The target is phosphoglycolate phosphatase from Pseudomonadota.

Target sequence: MHPLLADIRLVAFDLDGTLVDSVPDLAAAVDAALRDQGLAAPGEARVRDWVGNGSRVLMERALHDAVGQSPSDARLEAVHAAFLVHYGRAPCERTRLYPGVRPALDGLRDAGLPLVLVTNKPAAFIAPILERFGLAAHFALCLGGDSLPRRKPDPLPLIHAASRLAVAPRHGLMVGDSRHDIAAGRAAGFRTLAVPYGYNHGEPVSLSRPDGTVESLAELV

Starting minibinder sequence: MIEEEMEEKLKHMDDLIEDIEWIYKEIKEGDPEDIERDIKILKILLDNLIEVIEEYEELVKEAQ

Co-folded model of the target and the binder:
Amino acid sequence: MHPLLADIRLVAFDLDGTLVDSVPDLAAAVDAALRDQGLAAPGEARVRDWVGNGSRVLMERALHDAVGQSPSDARLEAVHAAFLVHYGRAPCERTRLYPGVRPALDGLRDAGLPLVLVTNKPAAFIAPILERFGLAAHFALCLGGDSLPRRKPDPLPLIHAASRLAVAPRHGLMVGDSRHDIAAGRAAGFRTLAVPYGYNHGEPVSLSRPDGTVESLAELV
Amino acid sequence: MIEEEMEEKLKHMDDLIEDIEWIYKEIKEGDPEDIERDIKILKILLDNLIEVIEEYEELVKEAQ
Repeated sequence: MHPLLADIRLVAFDLDGTLVDSVPDLAAAVDAALRDQGLAAPGEARVRDWVGNGSRVLMERALHDAVGQSPSDARLEAVHAAFLVHYGRAPCERTRLYPGVRPALDGLRDAGLPLVLVTNKPAAFIAPILERFGLAAHFALCLGGDSLPRRKPDPLPLIHAASRLAVAPRHGLMVGDSRHDIAAGRAAGFRTLAVPYGYNHGEPVSLSRPDGTVESLAELV
Repeated sequence: MIEEEMEEKLKHMDDLIEDIEWIYKEIKEGDPEDIERDIKILKILLDNLIEVIEEYEELVKEAQ
């Protein structure tokens, strides 16, 4: 077991960019929602820079990029609703686990560590993705971006997870790929672990000064 | 619908109240080394609860 797991009694994971590479499916849904508006598709490379802060922010950034100005709330609401419909049809058709994720989750579960999922992705899309990869039984709790009144980088989702599992926050580990994960973890009193391979808005996640970094989650076990 | 949004806010309040009860128990009975952090967490939960209450209040006005 990795030294960062010392005295840890709860491990929280981000989904997009940490466990799964979801950009191909997210980009397909962004493209479809923009085409409904007669707007050009931004492509996977651009979408990759916008992932991690929830689907509404993803669509706000996509629409701003396509139009050149901030959208009205009404337009954003409509385009975001269309995105959710498009994404809901095929949320994990091209989505893949990152290397090392399955053995890491298996090993942590086998070591008796309760695992939770804390993502800014809408909660409705969590179960289909986890079922596709046979991972639904690995998580004691899954929180989406709309599960609570606040989402990452706010500490609330991690505080809530700690409460539900009756684990003091100093014994929690937040594992993620973005500054939002590290900020949420630090504010909640969790230890923080970053992976460099995910989505951090064009910046190295090391700038957020996580307590540790691994190149693959398999290093944890 | 407005009724569905009101139910969602009530569910959020329920979750926050439960979390507040948990952290308050930790303050009273838990590790003394954690007291300052636990107080900070309690304040975060209380601030969130106030915001949800205000959102619920606005929905009640809209439903009238």

All structures and all gains or losses in binding described here are computational predictions, and none has been checked by experiment.

In the first round, the binder mutations Trp22Leu/Gln64Lys are predicted to be very harmful relative to the starting design, which remains the parent. Binder Trp22, on the first helix, rests against target Ala162 and Ser163, while binder Gln64 makes no lasting contact. The variant cannot be placed reliably on the target. Loss of the broad indole ring is the likelier cause, although the two mutations are not separated.

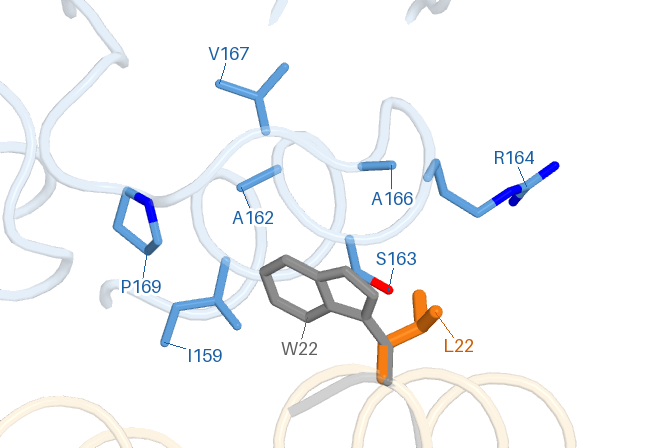
Trp22Leu is overlaid on the parent's pose near target Ala162 and Ser163, with the old side chain gray, the new one orange and target residues blue. Throughout, dashed lines are the polar contacts of just the one model drawn; the text goes by what most predictions agree on, which may be fewer bonds.

Glu18Lys/Leu45Phe scores far below the parent. Binder Glu18 only grazes target Ser163, whereas Leu45, on the binder's second helix, sits against target Ile159. The variant has no dependable pose, so crowding by the larger ring and the charge reversal both remain possible explanations.

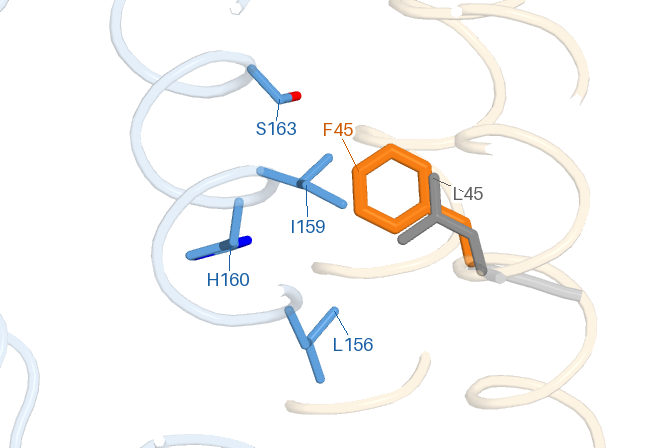
Leu45Phe is shown with target Leu156, Ile159, His160 and Ser163.

His12Tyr outperforms the parent in silico and is carried forward. Like histidine, the tyrosine lies against Leu148 and Pro149 in a target loop, but it adds a hydrogen bond to the backbone of target Asp146. Its longer reach probably supplies a polar anchor while preserving the ring packing.

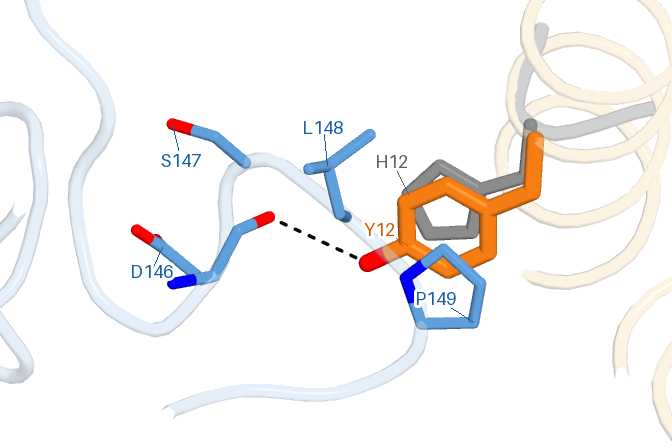
His12Tyr appears beside target Asp146, Ser147, Leu148 and Pro149.

For Asn48Ser, the predicted effect is strongly negative. Binder Asn48 makes only glancing contact with target Arg150, Asp154 and Leu156, yet shortening it leaves no reliably modelled complex. These light contacts do not explain so large a loss.

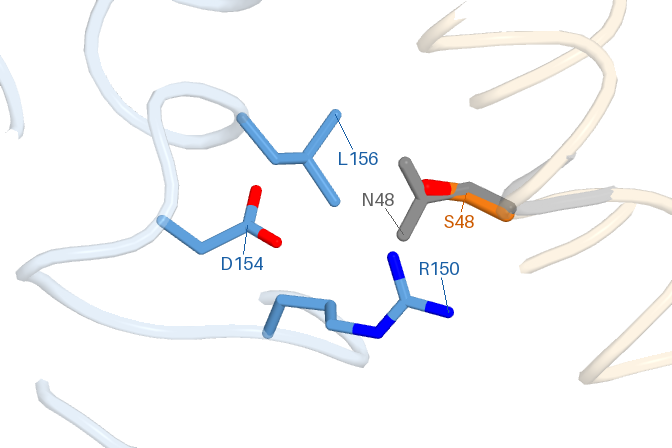
Asn48Ser is superimposed on the parent's pose beside target Arg150, Asp154 and Leu156.

Glu7Gln/Ile44Phe is predicted to be helpful, and this variant becomes the parent. Binder position 7 has no stable contact before or after. At position 44, phenylalanine keeps the contacts of isoleucine with target Pro155 and Ile159 and adds Leu156, while binder Ile41 loses target Pro169. Fuller coverage of this nonpolar patch on the target helix may account for the gain, but neither mutation is tested alone.

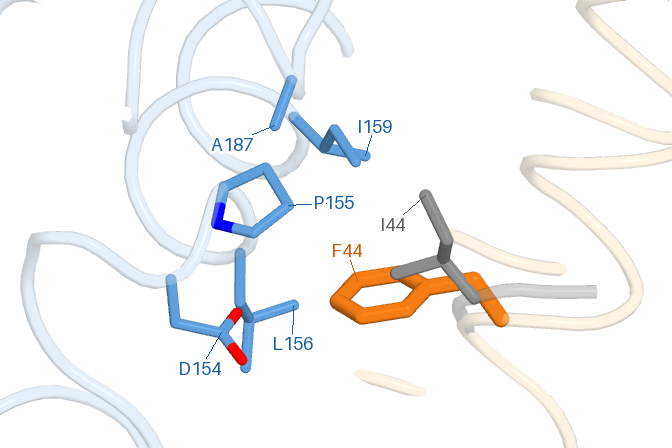
Ile44Phe is drawn with target Pro155, Leu156 and Ile159.

Trp22Glu/Val52Trp underperforms the new parent by a wide margin in silico. In the parent, binder Trp22 meets target Ser163 and binder Val52 meets target Pro149. No credible pose emerges for the variant. Either contact could suffer, since one mutation trades a large ring for a charge and the other adds considerable bulk.

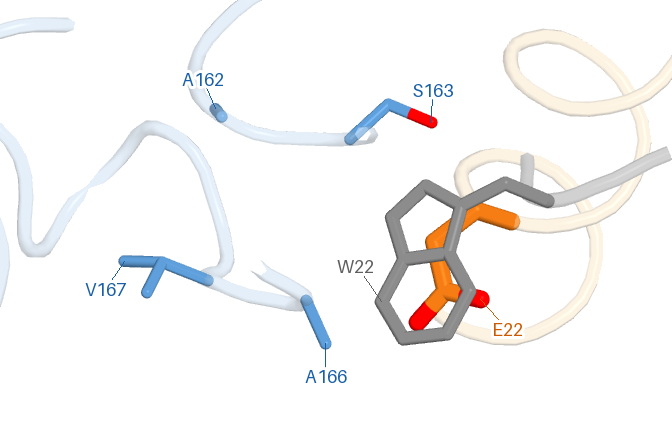
Trp22Glu is shown near target Ala162, Ser163, Ala166 and Val167.

Tyr12Asn/Trp22Ile scores far below the parent. Binder Asn12 retains target Pro149 but gives up Ser147, Leu148 and the hydrogen bond to Asp146. Binder Ile22 still touches target Ser163. Elsewhere, binder Leu16 loses target Leu156, binder Asp15 gains a backbone hydrogen bond with target Arg164, and binder Ile41 regains target Pro169. The reduced contact with the loop at position 12 plausibly contributes, as may the smaller side chain at position 22.

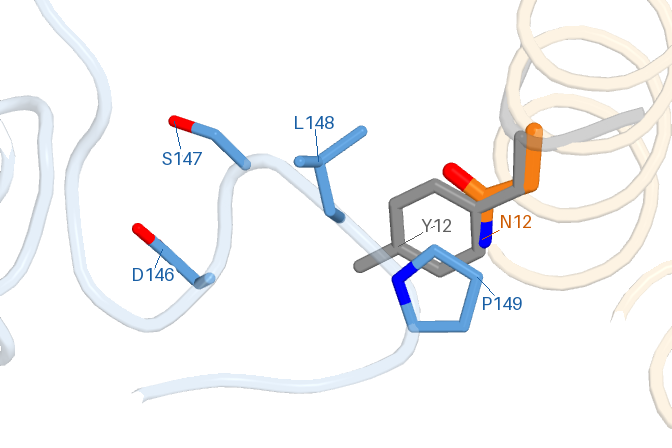
Tyr12Asn appears with the target segment from Asp146 to Pro149.

Glu29Lys is predicted to be harmless but brings no gain, so it is not kept. Neither side chain engages the target steadily. A salt bridge appears between binder Glu33 and target Arg170, without evident benefit.

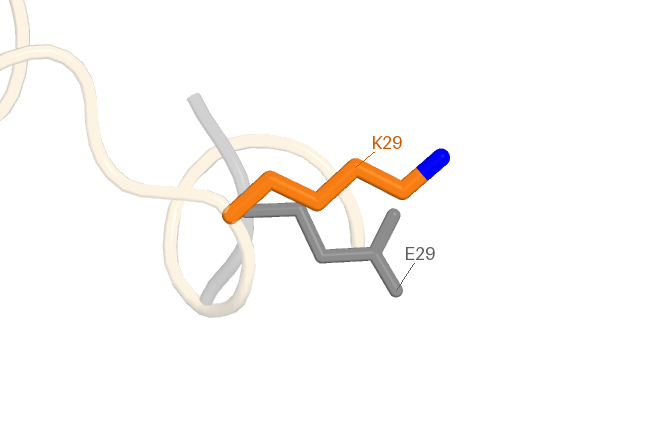
Glu29Lys is shown with no target residue near enough to draw.

Phe44Tyr/Leu45Ile scores about level with the parent, which is retained. Binder Tyr44 keeps the packing against target Pro155, Leu156 and Ile159 and adds a hydrogen bond to Asp154. Binder Ile45 still meets target Ile159, and binder Arg37 now reaches target Pro169. Both positions seem to tolerate substitutions that preserve their nonpolar contacts, and the added hydrogen bond yields no net advantage in this pair.

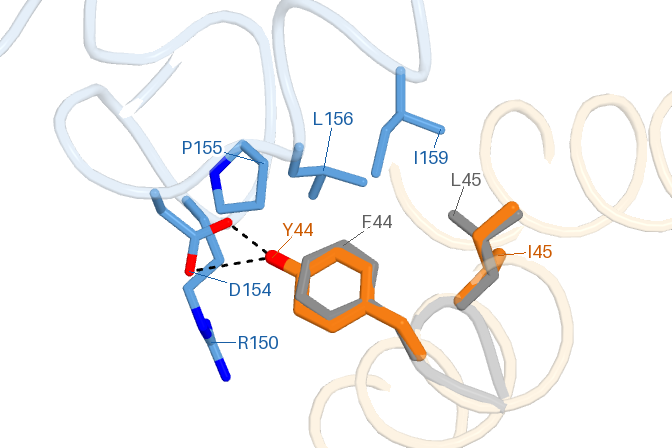
Phe44Tyr/Leu45Ile is drawn with target Asp154, Pro155, Leu156 and Ile159.

With Asp34Gln/Phe44Asn, the predicted effect is negative and large. Binder Gln34 still lies against target Arg170 but, being neutral, loses the salt bridge. Binder Asn44 forms a hydrogen bond to target Asp154 and abandons the nonpolar patch. Smaller shifts include a new contact between binder Trp22 and target Val167 and a lost one between binder Tyr12 and target Ser147. The missing charge pair and the missing hydrophobic cover may both matter.

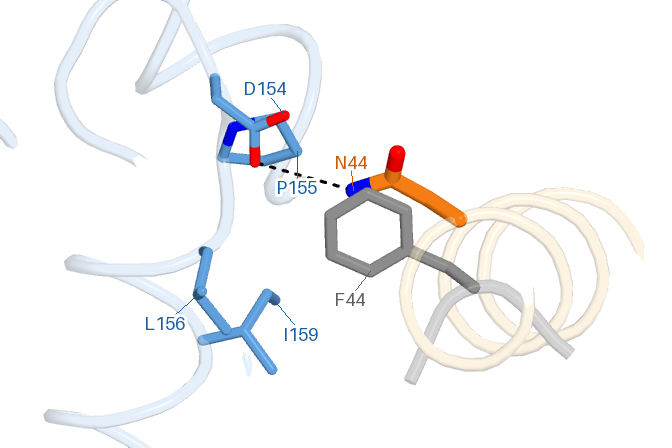
Phe44Asn is shown beside target Asp154, Pro155, Leu156 and Ile159.

Tyr12Arg/Glu18Asp is predicted to be very harmful. The parent's Tyr12 packs along the target loop and bonds to target Asp146, while its Glu18 merely brushes target Ser163 and Arg164. The variant's placement is too uncertain to read contacts from. Exchanging the ring for a flexible, charged chain is the more obvious suspect, though a role for position 18 cannot be excluded.

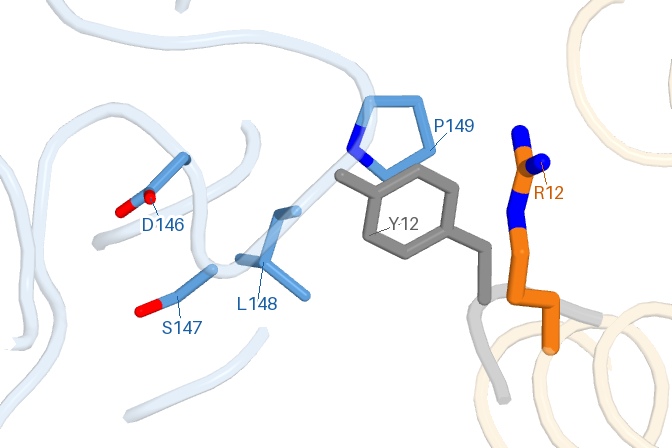
Tyr12Arg appears near target Asp146, Ser147, Leu148 and Pro149.

Phe44Leu matches the parent in silico, or nearly so, and is not adopted. Leucine holds target Pro155 and Ile159 but loses Leu156. Binder position 44 therefore seems to need neither an aromatic ring nor the Leu156 contact. Isoleucine touches the same residues as leucine, so contacts alone do not explain the earlier gain from Glu7Gln/Ile44Phe.

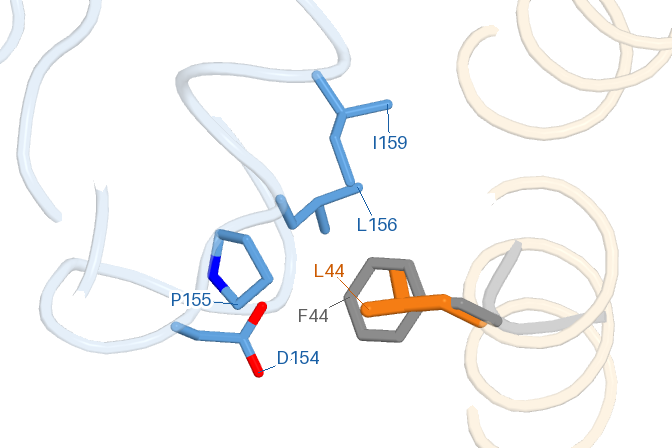
Phe44Leu is drawn beside target Asp154, Pro155, Leu156 and Ile159.

Asp19Thr/Phe44Leu scores below the parent. Binder Asp19 packs against and hydrogen bonds to both His160 and Ser163 of the target. Threonine keeps the bond to His160 and touches target Ile159, but loses Ser163. Binder Leu44 now reaches only target Pro155, and several other contacts shift. Because Phe44Leu alone is neutral, the loss points to Asp19Thr, at least in this combination, perhaps because a hydroxyl cannot bridge the partners that a carboxylate spans.

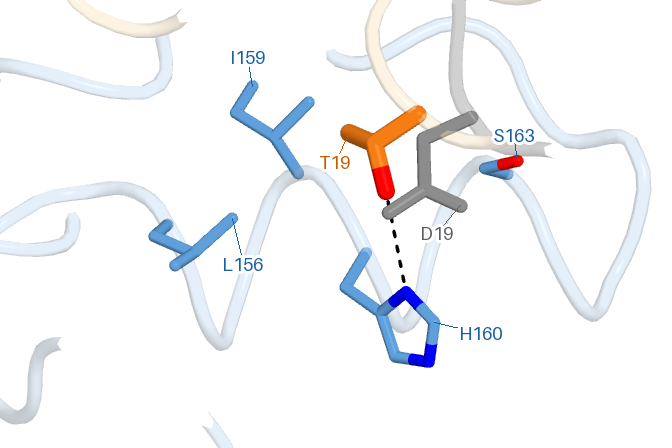
Asp19Thr is shown with target Leu156, Ile159, His160 and Ser163.

In the next round, Lys11Leu/Asp19Thr underperforms severely in silico. Binder Lys11 has no persistent target contact in the parent, and the variant finds no trustworthy binding position. The result fits a need for the bonds from binder Asp19 to target His160 and Ser163, but the contacts do not show why this pair fares worse than the preceding one.

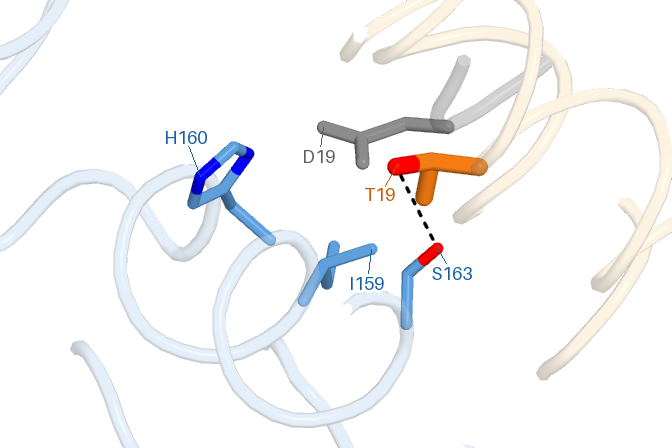
Asp19Thr appears next to target Ile159, His160 and Ser163.

Tyr12Asn/Phe44Arg has a negative predicted effect. Of their positions' former target partners, binder Asn12 keeps only Pro149 and binder Arg44 only Pro155. New packing of binder Trp22 against target Val167 and Ala168, and of binder Asp31 against target Arg170, apparently fails to compensate. Both mutations put polar groups at largely nonpolar surfaces, and their shares of the loss are unresolved.

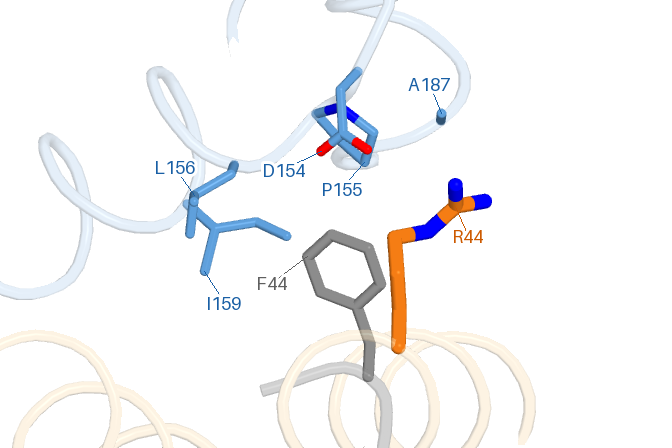
Phe44Arg is drawn near target Asp154, Pro155, Leu156 and Ile159.

Met13Ile/Arg37Gln scores above the parent, and both mutations are kept. Binder position 13 makes no steady target contact in either form. Binder Arg37 has none in the parent either, and Gln37 only skims target Ala188 and Gly189, so the contacts explain little. Arg37 lies near target Arg170 in the starting design, which suggests relief of charge repulsion, but an effect of Ile13 within the binder is also possible.

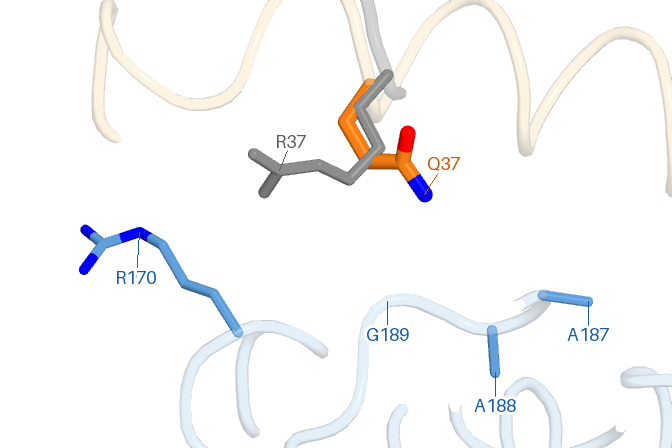
Arg37Gln is shown with target Arg170, Ala187, Ala188 and Gly189.

The best design carries Glu7Gln/His12Tyr/Met13Ile/Arg37Gln/Ile44Phe. It far outperforms the starting design in silico, and its interface is predicted with confidence.

Final sequence: MIEEEMQEKLKYIDDLIEDIEWIYKEIKEGDPEDIEQDIKILKFLLDNLIEVIEEYEELVKEAQ

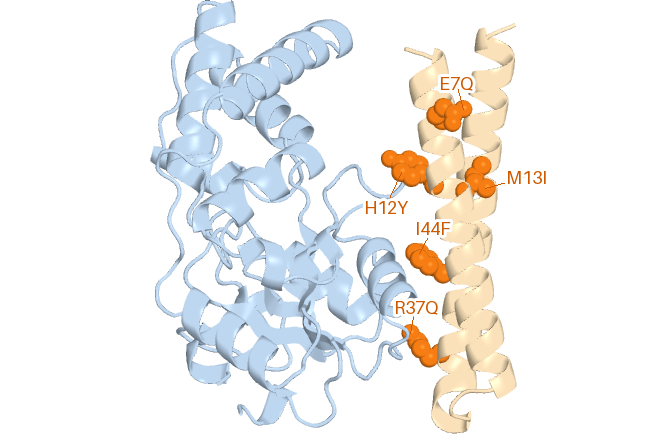
The whole final complex is shown with the target pale blue, the binder pale orange and side chains that differ from the start as orange spheres.

Against this target, the predictions favor a binder with nonpolar packing supported by well-placed polar anchors. On the binder's first helix, they favor tyrosine at position 12, covering target Ser147 to Pro149 and bonding to the Asp146 backbone, aspartate at 19, bridging target His160 and Ser163, and tryptophan at 22, against target Ala162 and Ser163. On the second helix, position 44 is best served by a sizeable hydrophobic side chain over target Pro155 and Ile159, with phenylalanine, leucine and probably tyrosine comparable. Leucine or isoleucine suits position 45, asparagine is preferred to serine at 48, and a neutral residue at 37 may help.

The modelled interface also retains binder Asp15, Leu16, Ile41 and Val52 against target His160, Leu156, Ile159 and Pro149, respectively. Binder Asp31 and Asp34 pair with target Arg170, and binder Glu51 with target Arg150, although none of these positions is tested alone. The predictions disfavor asparagine or arginine at binder positions 12 and 44, threonine at 19, replacement of Trp22, loss of the charge at 34, and large rings at 45 or 52, with the caution that each of these warnings rests on paired mutations.